Designing a minibinder for a flagellar protein from Priestia koreensis

How does a small helical protein hold on to a surface where charges and aromatic rings lie side by side? This site, on a flagellar protein from Priestia koreensis, mixes arginines and aspartates with phenylalanines and a tyrosine. A binder has to cover the rings without stranding the charges. All structures and outcomes here are computed rather than measured, so the predicted effects on binding may be mistaken.

The target, possibly one domain of the full protein: MSEVANCPSCNQLFMKTAFRSMCDSCRKEEDRQFDLVYSFMRKRENRMATSHQITDATGVTEEMIFRFVKQGRLQITKFPNLGYPCDQCGALISQGKICDGCRNSLQRDLTSLADQEKKEESRRSNRGAYHTKNFNES

The starting binder, 82 residues long: RSRLLQQILQLVQQGLQAVQAGMQGLEEDEDDDVDRMFYEHYRNFLQEVRQGVEQIEDEEELRVVLDLVRDYRRRFRRLVRQ

Co-folded model of the target and the binder:
């Protein structure tokens, strides 16, 4: 169950277990920063704060706040003006790794590639093989 | 090993009871779902510990888990009282 891994935050080696996914030092610091953000945001007047406003109030970086949103510790349904950047274009999103626009672009590219592969296979089949040979194999 | 495991499970049980009581209070609280989100994260953590801790044979790993549960309990109590 346990294994040596690199801490995702500081890249130092640590013993990863079912209950430890980063080194203790980084975990404690992340928890401290989360508690600051939570204490600020649980007040109704701060519920609509942006990441920038939270940073100004707490000292927690916007990157760390984006991380909390990505982890699901801060939910956009409860904090509507938060989000984290799309890995492709940087637009703020509330789920996944890329926004719908980038996902649709990627899916179009994959469909186009699949269509090109079908055309290439069809051309090879028509060109290279005597037609009846391929049809006889089931 | 047995004593560490029993200490962890006792703290987990106490924590789950505190979460259940606190979530009932949230139904009466006007501040809505933010505190519920925090309670649910703590509950999920405690449930994961309860389900997984019996597979841990190494005493040092159990001490890490015990410290983690104690830290979370301390943080939970502090945040809930605000």
């Amino acid at each position: 169950m346990s294994e040596v891994a690199n801490c995702p935050s500081c890249n130092q080696l640590f013993m990863k277990t079912a209950f430890r996914s980063m080194c203790d030092s980084c975990r404690k610091e992340e928890d401290r920063q989360f508690d600051l953000v939570y204490s600020f945001m649980r007040k109704r007047e701060n519920r609509m704060a942006t990441s920038h406003q939270i940073t100004d109030a707490t000292g927690v970086t916007e990157e760390m706040i984006f991380r909390f949103v990505k982890q699901g510790r801060l939910q956009i349904t409860k904090f509507p003006n938060l989000g984290y950047p799309c890995d492709q274009c940087g637009a703020l999103i509330s789920q996944g790794k890329i926004c719908d626009g980038c996902r649709n672009s990627l899916q179009r590219d994959l469909t186009s590639l699949a269509d090109q592969e079908k055309k290439e296979e069809s051309r090879r089949s028509n060109r290279g093989a005597y037609h009846t040979k391929n049809f006889n194999e089931s | 090993r047995s004593r560490l495991l029993q200490q962890i499970l006792q703290l987990v049980q106490q924590g789950l009871q505190a979460v259940q009581a606190g979530m009932q209070g949230l139904e009466e609280d006007e501040d809505d779902d933010v505190d519920r989100m925090f309670y649910e994260h703590y509950r999920n953590f405690l449930q994961e510990v309860r389900q997984g801790v019996e597979q841990i044979e190494d005493e040092e790993e159990l001490r890490v888990v015990l410290d983690l549960v104690r830290d979370y309990r301390r943080r939970f109590r502090r945040l809930v009282r605000q």

The binder meets the target mainly through its second and third helices. Each mutant is compared with the parent sequence, meaning the best design so far.

What does E30->D/D32->N/L68->V do to the binder? The modelled interface deteriorates. Positions 30 and 32 in helix 2 have little or no target contact in either form. In helix 3, L68 rests against the target's R27, whereas valine only grazes R27 and F19. Lost reach is a plausible cause, though it is not tested alone.

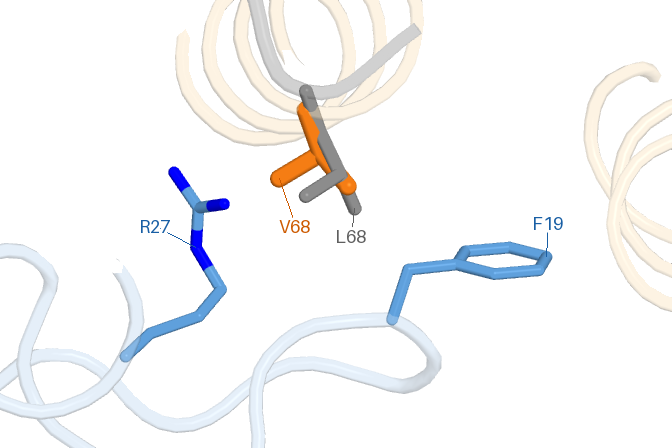
L68->V near the target's F19 and R27, with the old side chain gray, the new one orange and target residues blue. Here and below, any dashes link polar atoms that lie close in one sampled model; the text goes by what most predictions agree on, which may be fewer bonds.

How does V34->E, in helix 2, fare? Predicted affinity falls sharply, and the model cannot place the binder reliably. V34 nestles among the target's Y38, R42, R47 and F79. Nearby arginines might seem to invite an acid, but the valine probably fits against rings and the hydrocarbon stems of those arginines, where a carboxylate would be costly to bury.

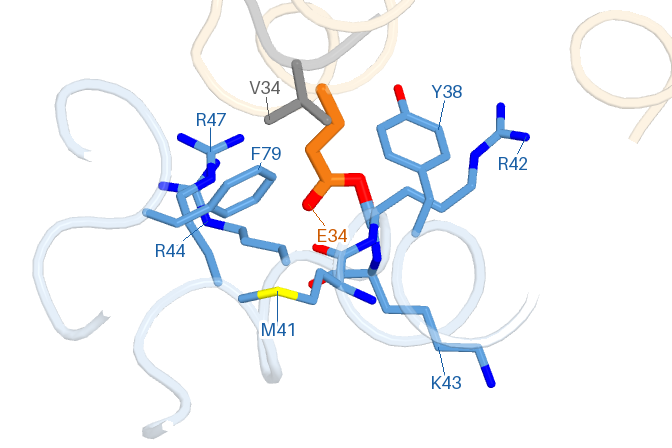
V34->E amid target residues including Y38, R42, R47 and F79.

What comes of D35->Q/V49->Y/Q82->W? The combination is predicted to be severely damaging and leaves no dependable complex. In the parent, binder D35 bonds to the target's Y38 and R42, V49 touches its F19, and the terminal Q82 hydrogen-bonds to its S39. A charge disappears and two bulky rings arrive, so the blame cannot be assigned.

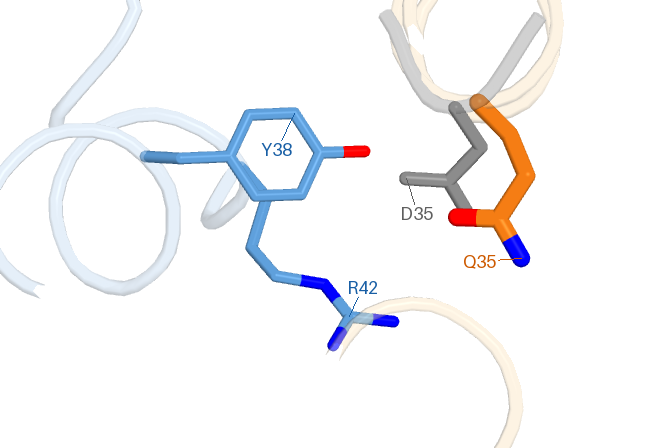
D35->Q beside the target's Y38 and R42.

And E61->Y alone, in helix 3? The modelled interaction gets weaker. Glutamate lies against the target's T17; tyrosine keeps that contact, adds a hydrogen bond to it and reaches M15. These gains do not explain the decline. Binder D71 now sits near the target's D31, however, and repulsion between the acids may contribute.

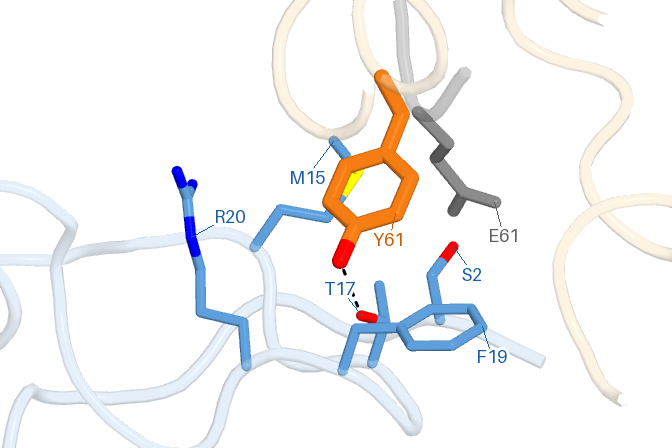
E61->Y with the target's M15, T17 and their neighbours.

What happens with E61->L/R75->E? Predicted affinity drops steeply, with no credible docking. E61 was the contact with the target's T17, while R75, also in helix 3, formed salt bridges with the target's D31 and D35. Pointing an acid at those acids is the likelier problem, although leucine may share responsibility.

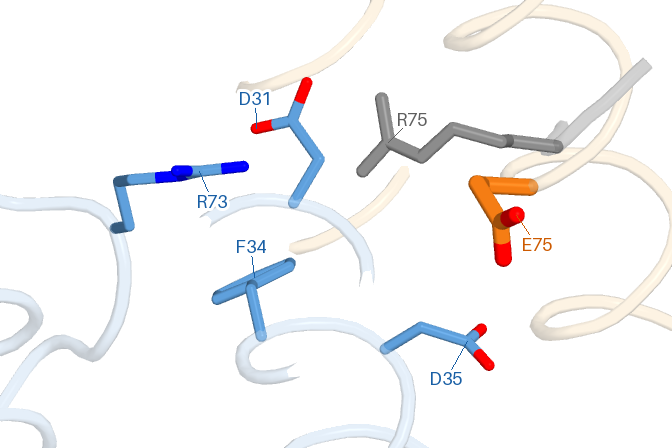
R75->E with the target's D31, F34, D35 and R73.

Where does D35->L/L79->M/Q82->N lead? It is predicted to be tolerated, with no real gain, so the parent stays. Binder L35 gives up aspartate's polar bonds but leans on the target's R42. M79 preserves leucine's contacts with the target's D35, Y38 and R42, and the shorter N82 loses the hydrogen bond to S39. Nonpolar contact may be standing in for the salt bridge at position 35.

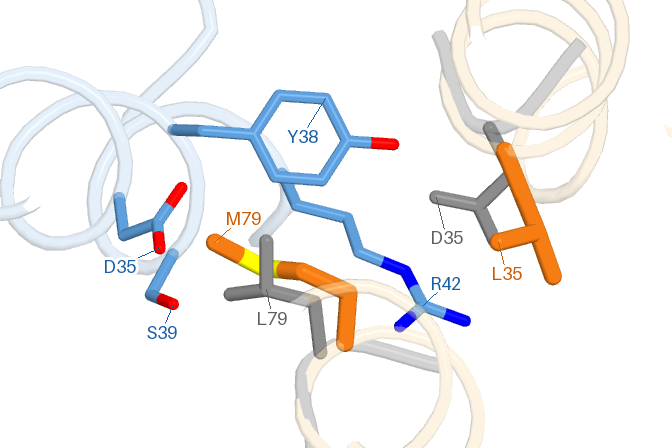
L79->M and D35->L alongside the target's D35, Y38, S39 and R42.

How does the binder respond to V65->R/R75->E? The modelled interface deteriorates badly, and its arrangement becomes uncertain. A charge replaces the helix 3 valine that touched the target's F19, and position 75 again turns acidic opposite the target's aspartates. Two failures sharing R75->E strengthen the suspicion against it without isolating it.

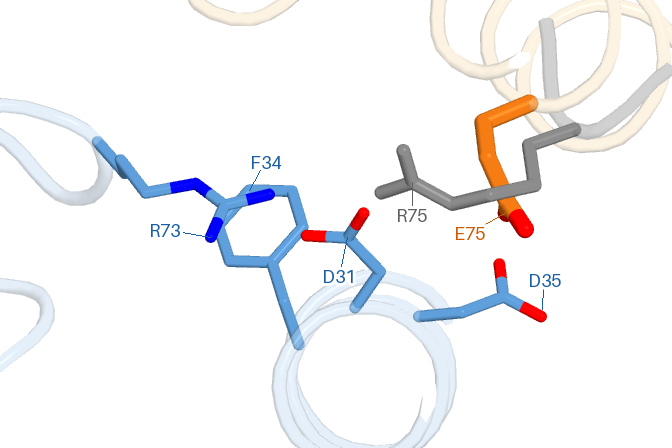
R75->E shown with the target's D31, F34, D35 and R73.

What about the binder's D31->N, in helix 2? Predicted affinity holds steady, and the parent is retained. The salt bridge to the target's R44 becomes a hydrogen bond, while binder Q82 lets go of S39. A neutral polar partner appears sufficient for this arginine.

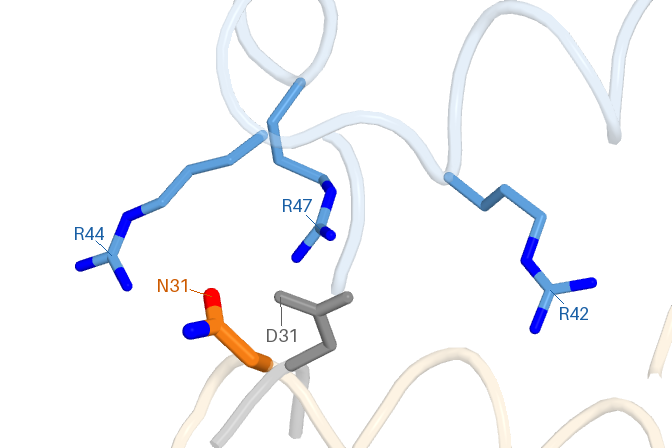
D31->N near the target's R42, R44 and R47.

What is the effect of D71->I, in helix 3? It is predicted to be highly damaging, and no trustworthy complex emerges. D71 formed a salt bridge with the target's R27, whereas isoleucine offers neither charge nor hydrogen bonding. As the only substitution, it suggests that this pairing is an anchor.

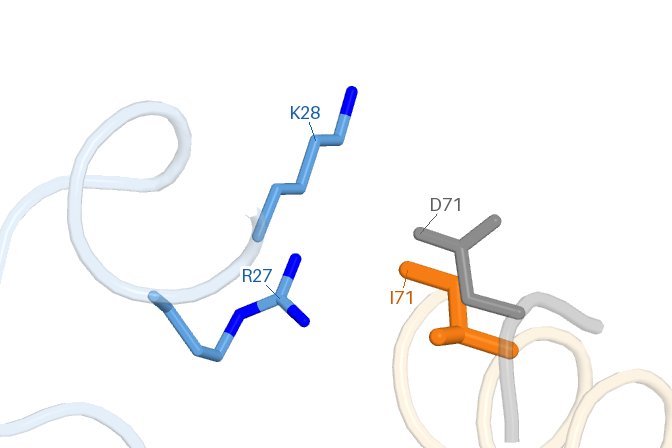
D71->I beside the target's R27 and K28.

How does G52->A, in helix 2, turn out? The modelled interaction is essentially unchanged, and glycine stays. The added methyl group turns a glancing approach to the target's F19 into a steady contact, and binder L68 also reaches the ring. Meanwhile binder H41 slips off the target's R73, perhaps cancelling the gain.

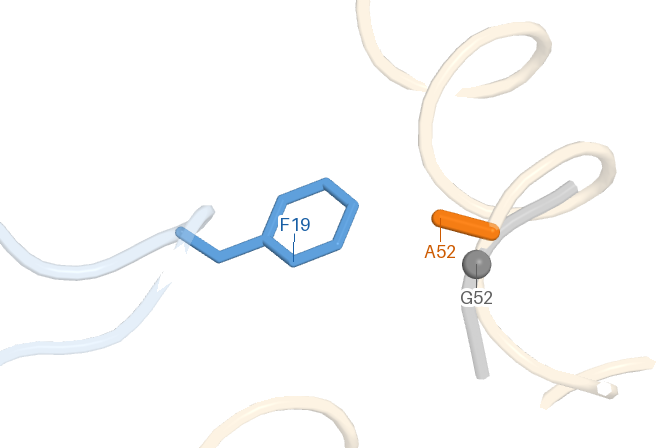
G52->A next to the target's F19.

What follows from D35->T/M37->I/E61->W? Predicted affinity plunges, and the binder finds no convincing position. Besides altering the binder's contacts with the target's R42 and T17, this replaces M37, which stretches from helix 2 across the target's R73, Q75, K78 and F79. Branched isoleucine may fit there less well than flexible methionine, but any of the substitutions could be responsible.

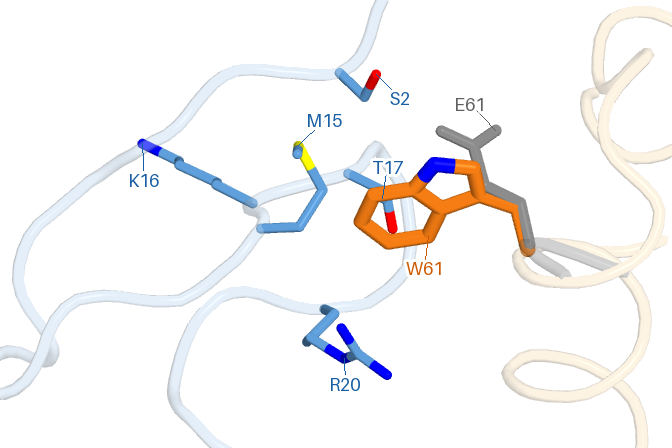
E61->W near the target's S2, M15, T17 and R20, with the mutant laid onto the earlier design's pose.

And the neighbouring substitutions D33->Y/V34->I/D35->T? The modelled interaction gets far weaker, with no reliable structure to inspect. D33 lay against the target's K78, V34 sat between its Y38 and F79, and binder D35 paired with its R42. Extra bulk could crowd this stretch, and threonine suits helices poorly, but the effects cannot be separated.

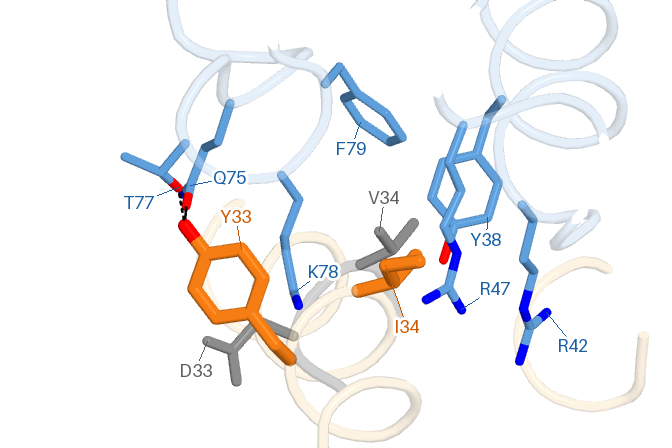
V34->I and D33->Y with target residues including Y38, R42, K78 and F79.

What does V49->I do in helix 2? The modelled interface improves, and this mutant becomes the parent sequence. Both side chains touch the target's F19, but isoleucine's extra carbon probably covers the ring more fully. Binder E61 also gains contact with the target's S2.

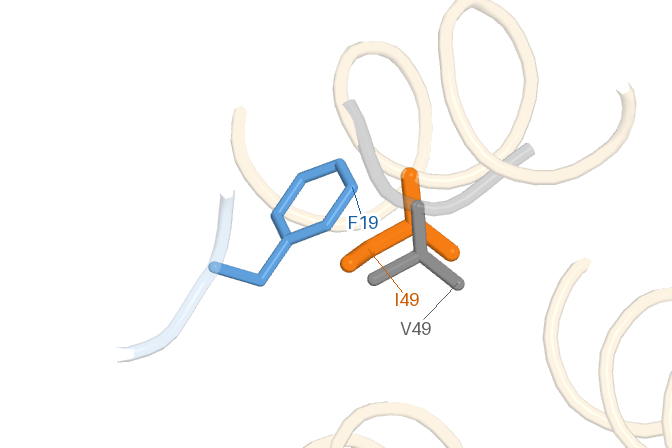
V49->I beside the target's F19.

How does G52->R/V65->I/L79->P compare with this parent? Predicted affinity falls a long way. R52 and I65 both contact the target's F19, but P79 loses leucine's hold on the target's D35 and Y38 and the backbone hydrogen bond to R42. E61 also leaves the target's S2. Proline may distort the end of helix 3, though it is not tested separately.

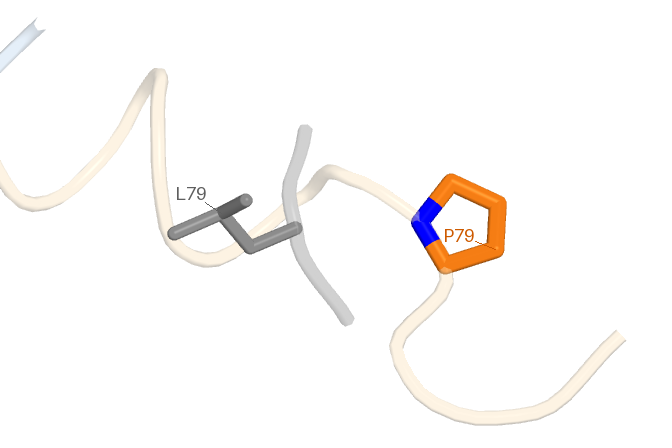
L79->P, with the old binder laid onto the new pose and no target residue close enough to draw.

What happens with H41->W, in helix 2? The substitution is predicted to be damaging. In this parent, histidine touches the target's R73 and hydrogen-bonds to its Q75; tryptophan keeps only the R73 contact. Binder Y72 gains a hydrogen bond to the target's D31, but binder D71 also approaches that acid. The lost bond and the repulsion may outweigh the gain.

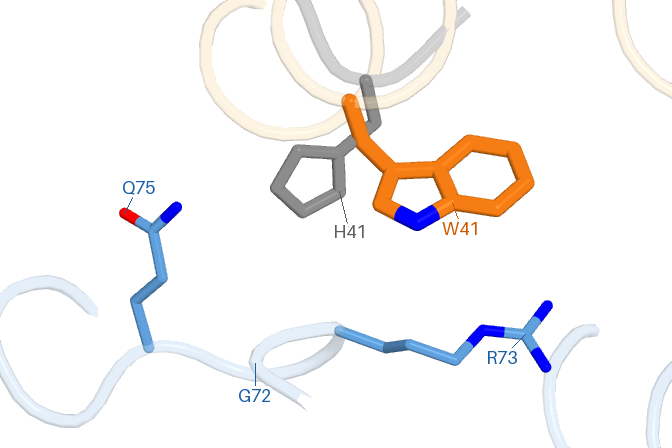
H41->W near the target's G72, R73 and Q75.

What of V64->I/Y72->Q, both in helix 3? Predicted affinity rises, and both substitutions pass into the parent sequence. I64 lies against the target's R20, as valine did, with more nonpolar surface to offer. Q72 hydrogen-bonds to the target's D31, where tyrosine had no lasting contact. Either or both could account for the benefit.

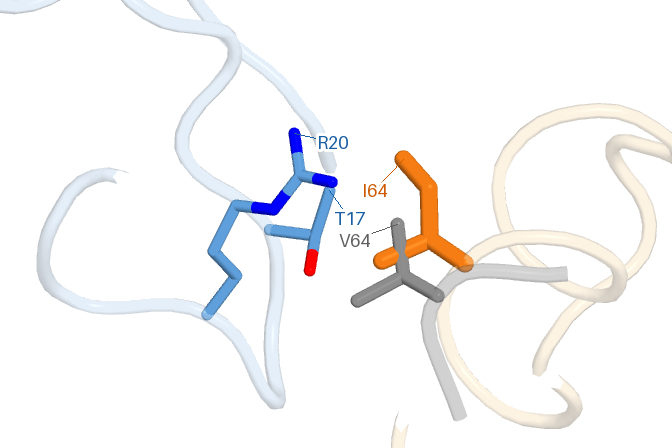
V64->I with the target's T17 and R20.

How does F38->N/H41->Q/E48->R, all in helix 2, work out? The set is predicted to be advantageous and is carried forward. Q41 hydrogen-bonds to the backbone of the target's R73, a residue that histidine now only brushes. N38 still meets the target's Y38, and position 48 stays at the fringe of F19.

Elsewhere, binder M37 gains contact with Y38, and R75 settles against the target's D35 while losing its salt bridge to D31. L79 loses its backbone bond to the target's R42. The new bond from Q41 is an appealing explanation, but the credit belongs to the whole set.

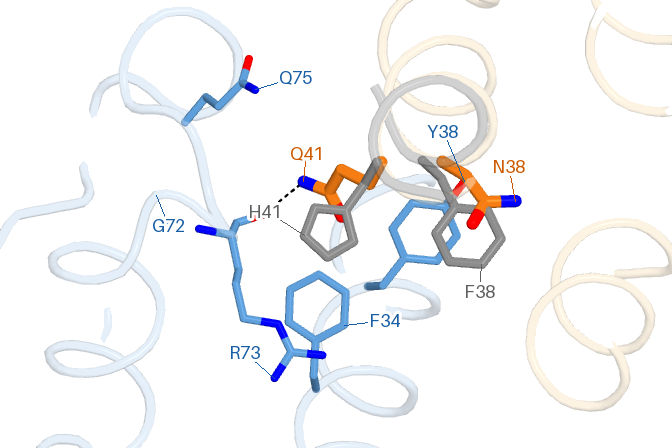
H41->Q and F38->N with target residues including Y38, R73 and Q75.

What does Q51->D contribute in helix 2? Predicted affinity stays about level, and the substitution is not kept. Neither residue makes a lasting target contact, which probably explains the indifference.

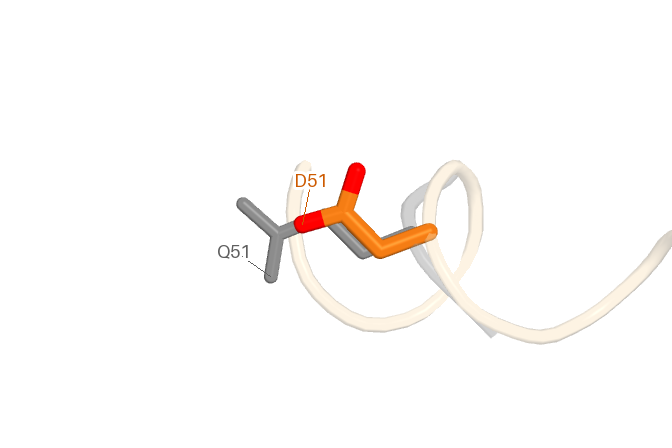
Q51->D, with no target residue close enough to draw.

And Q20->N/V65->T? The pair is predicted to be tolerated without benefit, so the parent stands. Position 20, in helix 1, is off the interface. Threonine, shaped much like valine, keeps the contact with the target's F19. Binder E61, I64 and L68 pick up contacts with the target's A18 backbone, T17 and F19 respectively, to no net effect.

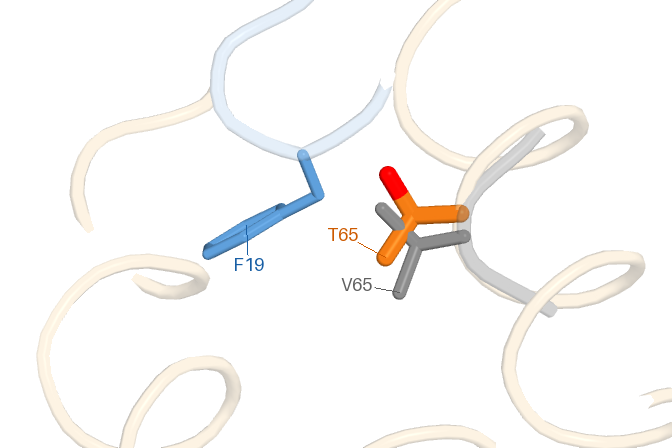
V65->T beside the target's F19.

The best design overall therefore carries F38->N/H41->Q/E48->R/V49->I/V64->I/Y72->Q. Its modelled interface is much improved over the start and is predicted with confidence.

Its sequence: RSRLLQQILQLVQQGLQAVQAGMQGLEEDEDDDVDRMNYEQYRNFLQRIRQGVEQIEDEEELRIVLDLVRDQRRRFRRLVRQ

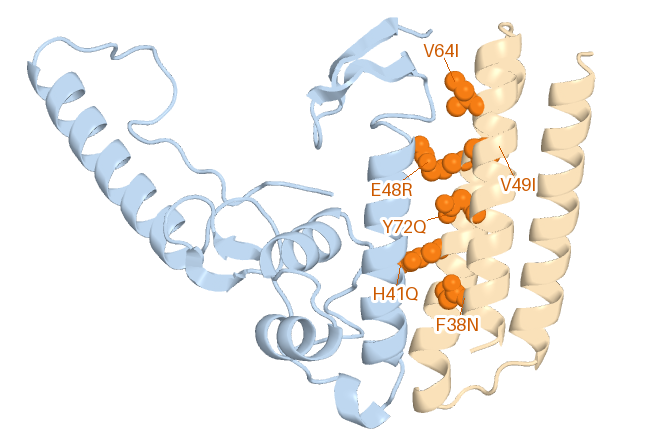
The final complex, with the target pale blue, the binder pale orange and side chains that differ from the start as orange spheres.

What, then, does this target want? The predictions favor compact nonpolar side chains against its rings: binder V34 among the target's Y38, R42, R47 and F79, with M37 and L79 also meeting Y38, and I49, I56 and V65 around F19. Threonine also serves at 65. Binder I64 and L68 lie along the target's R20 and R27.

Among polar positions, the predictions favor an acid at binder 71 for the target's R27 and an arginine at 75 for its D35. The best design adds glutamines at 41 and 72, which bond to the target's R73 backbone and D31. The binder's own D31 and D35 are more negotiable, accepting asparagine and, in combination, leucine.

The clearest things to avoid are glutamate at binder 34, isoleucine at 71, tryptophan at 41 and tyrosine at 61. An acid at 75, proline at 79 and a shorter side chain at 68 are also suspect, although each appears only alongside other substitutions. On this surface, the predictions reward close fit and well-placed polar partners more than large added rings.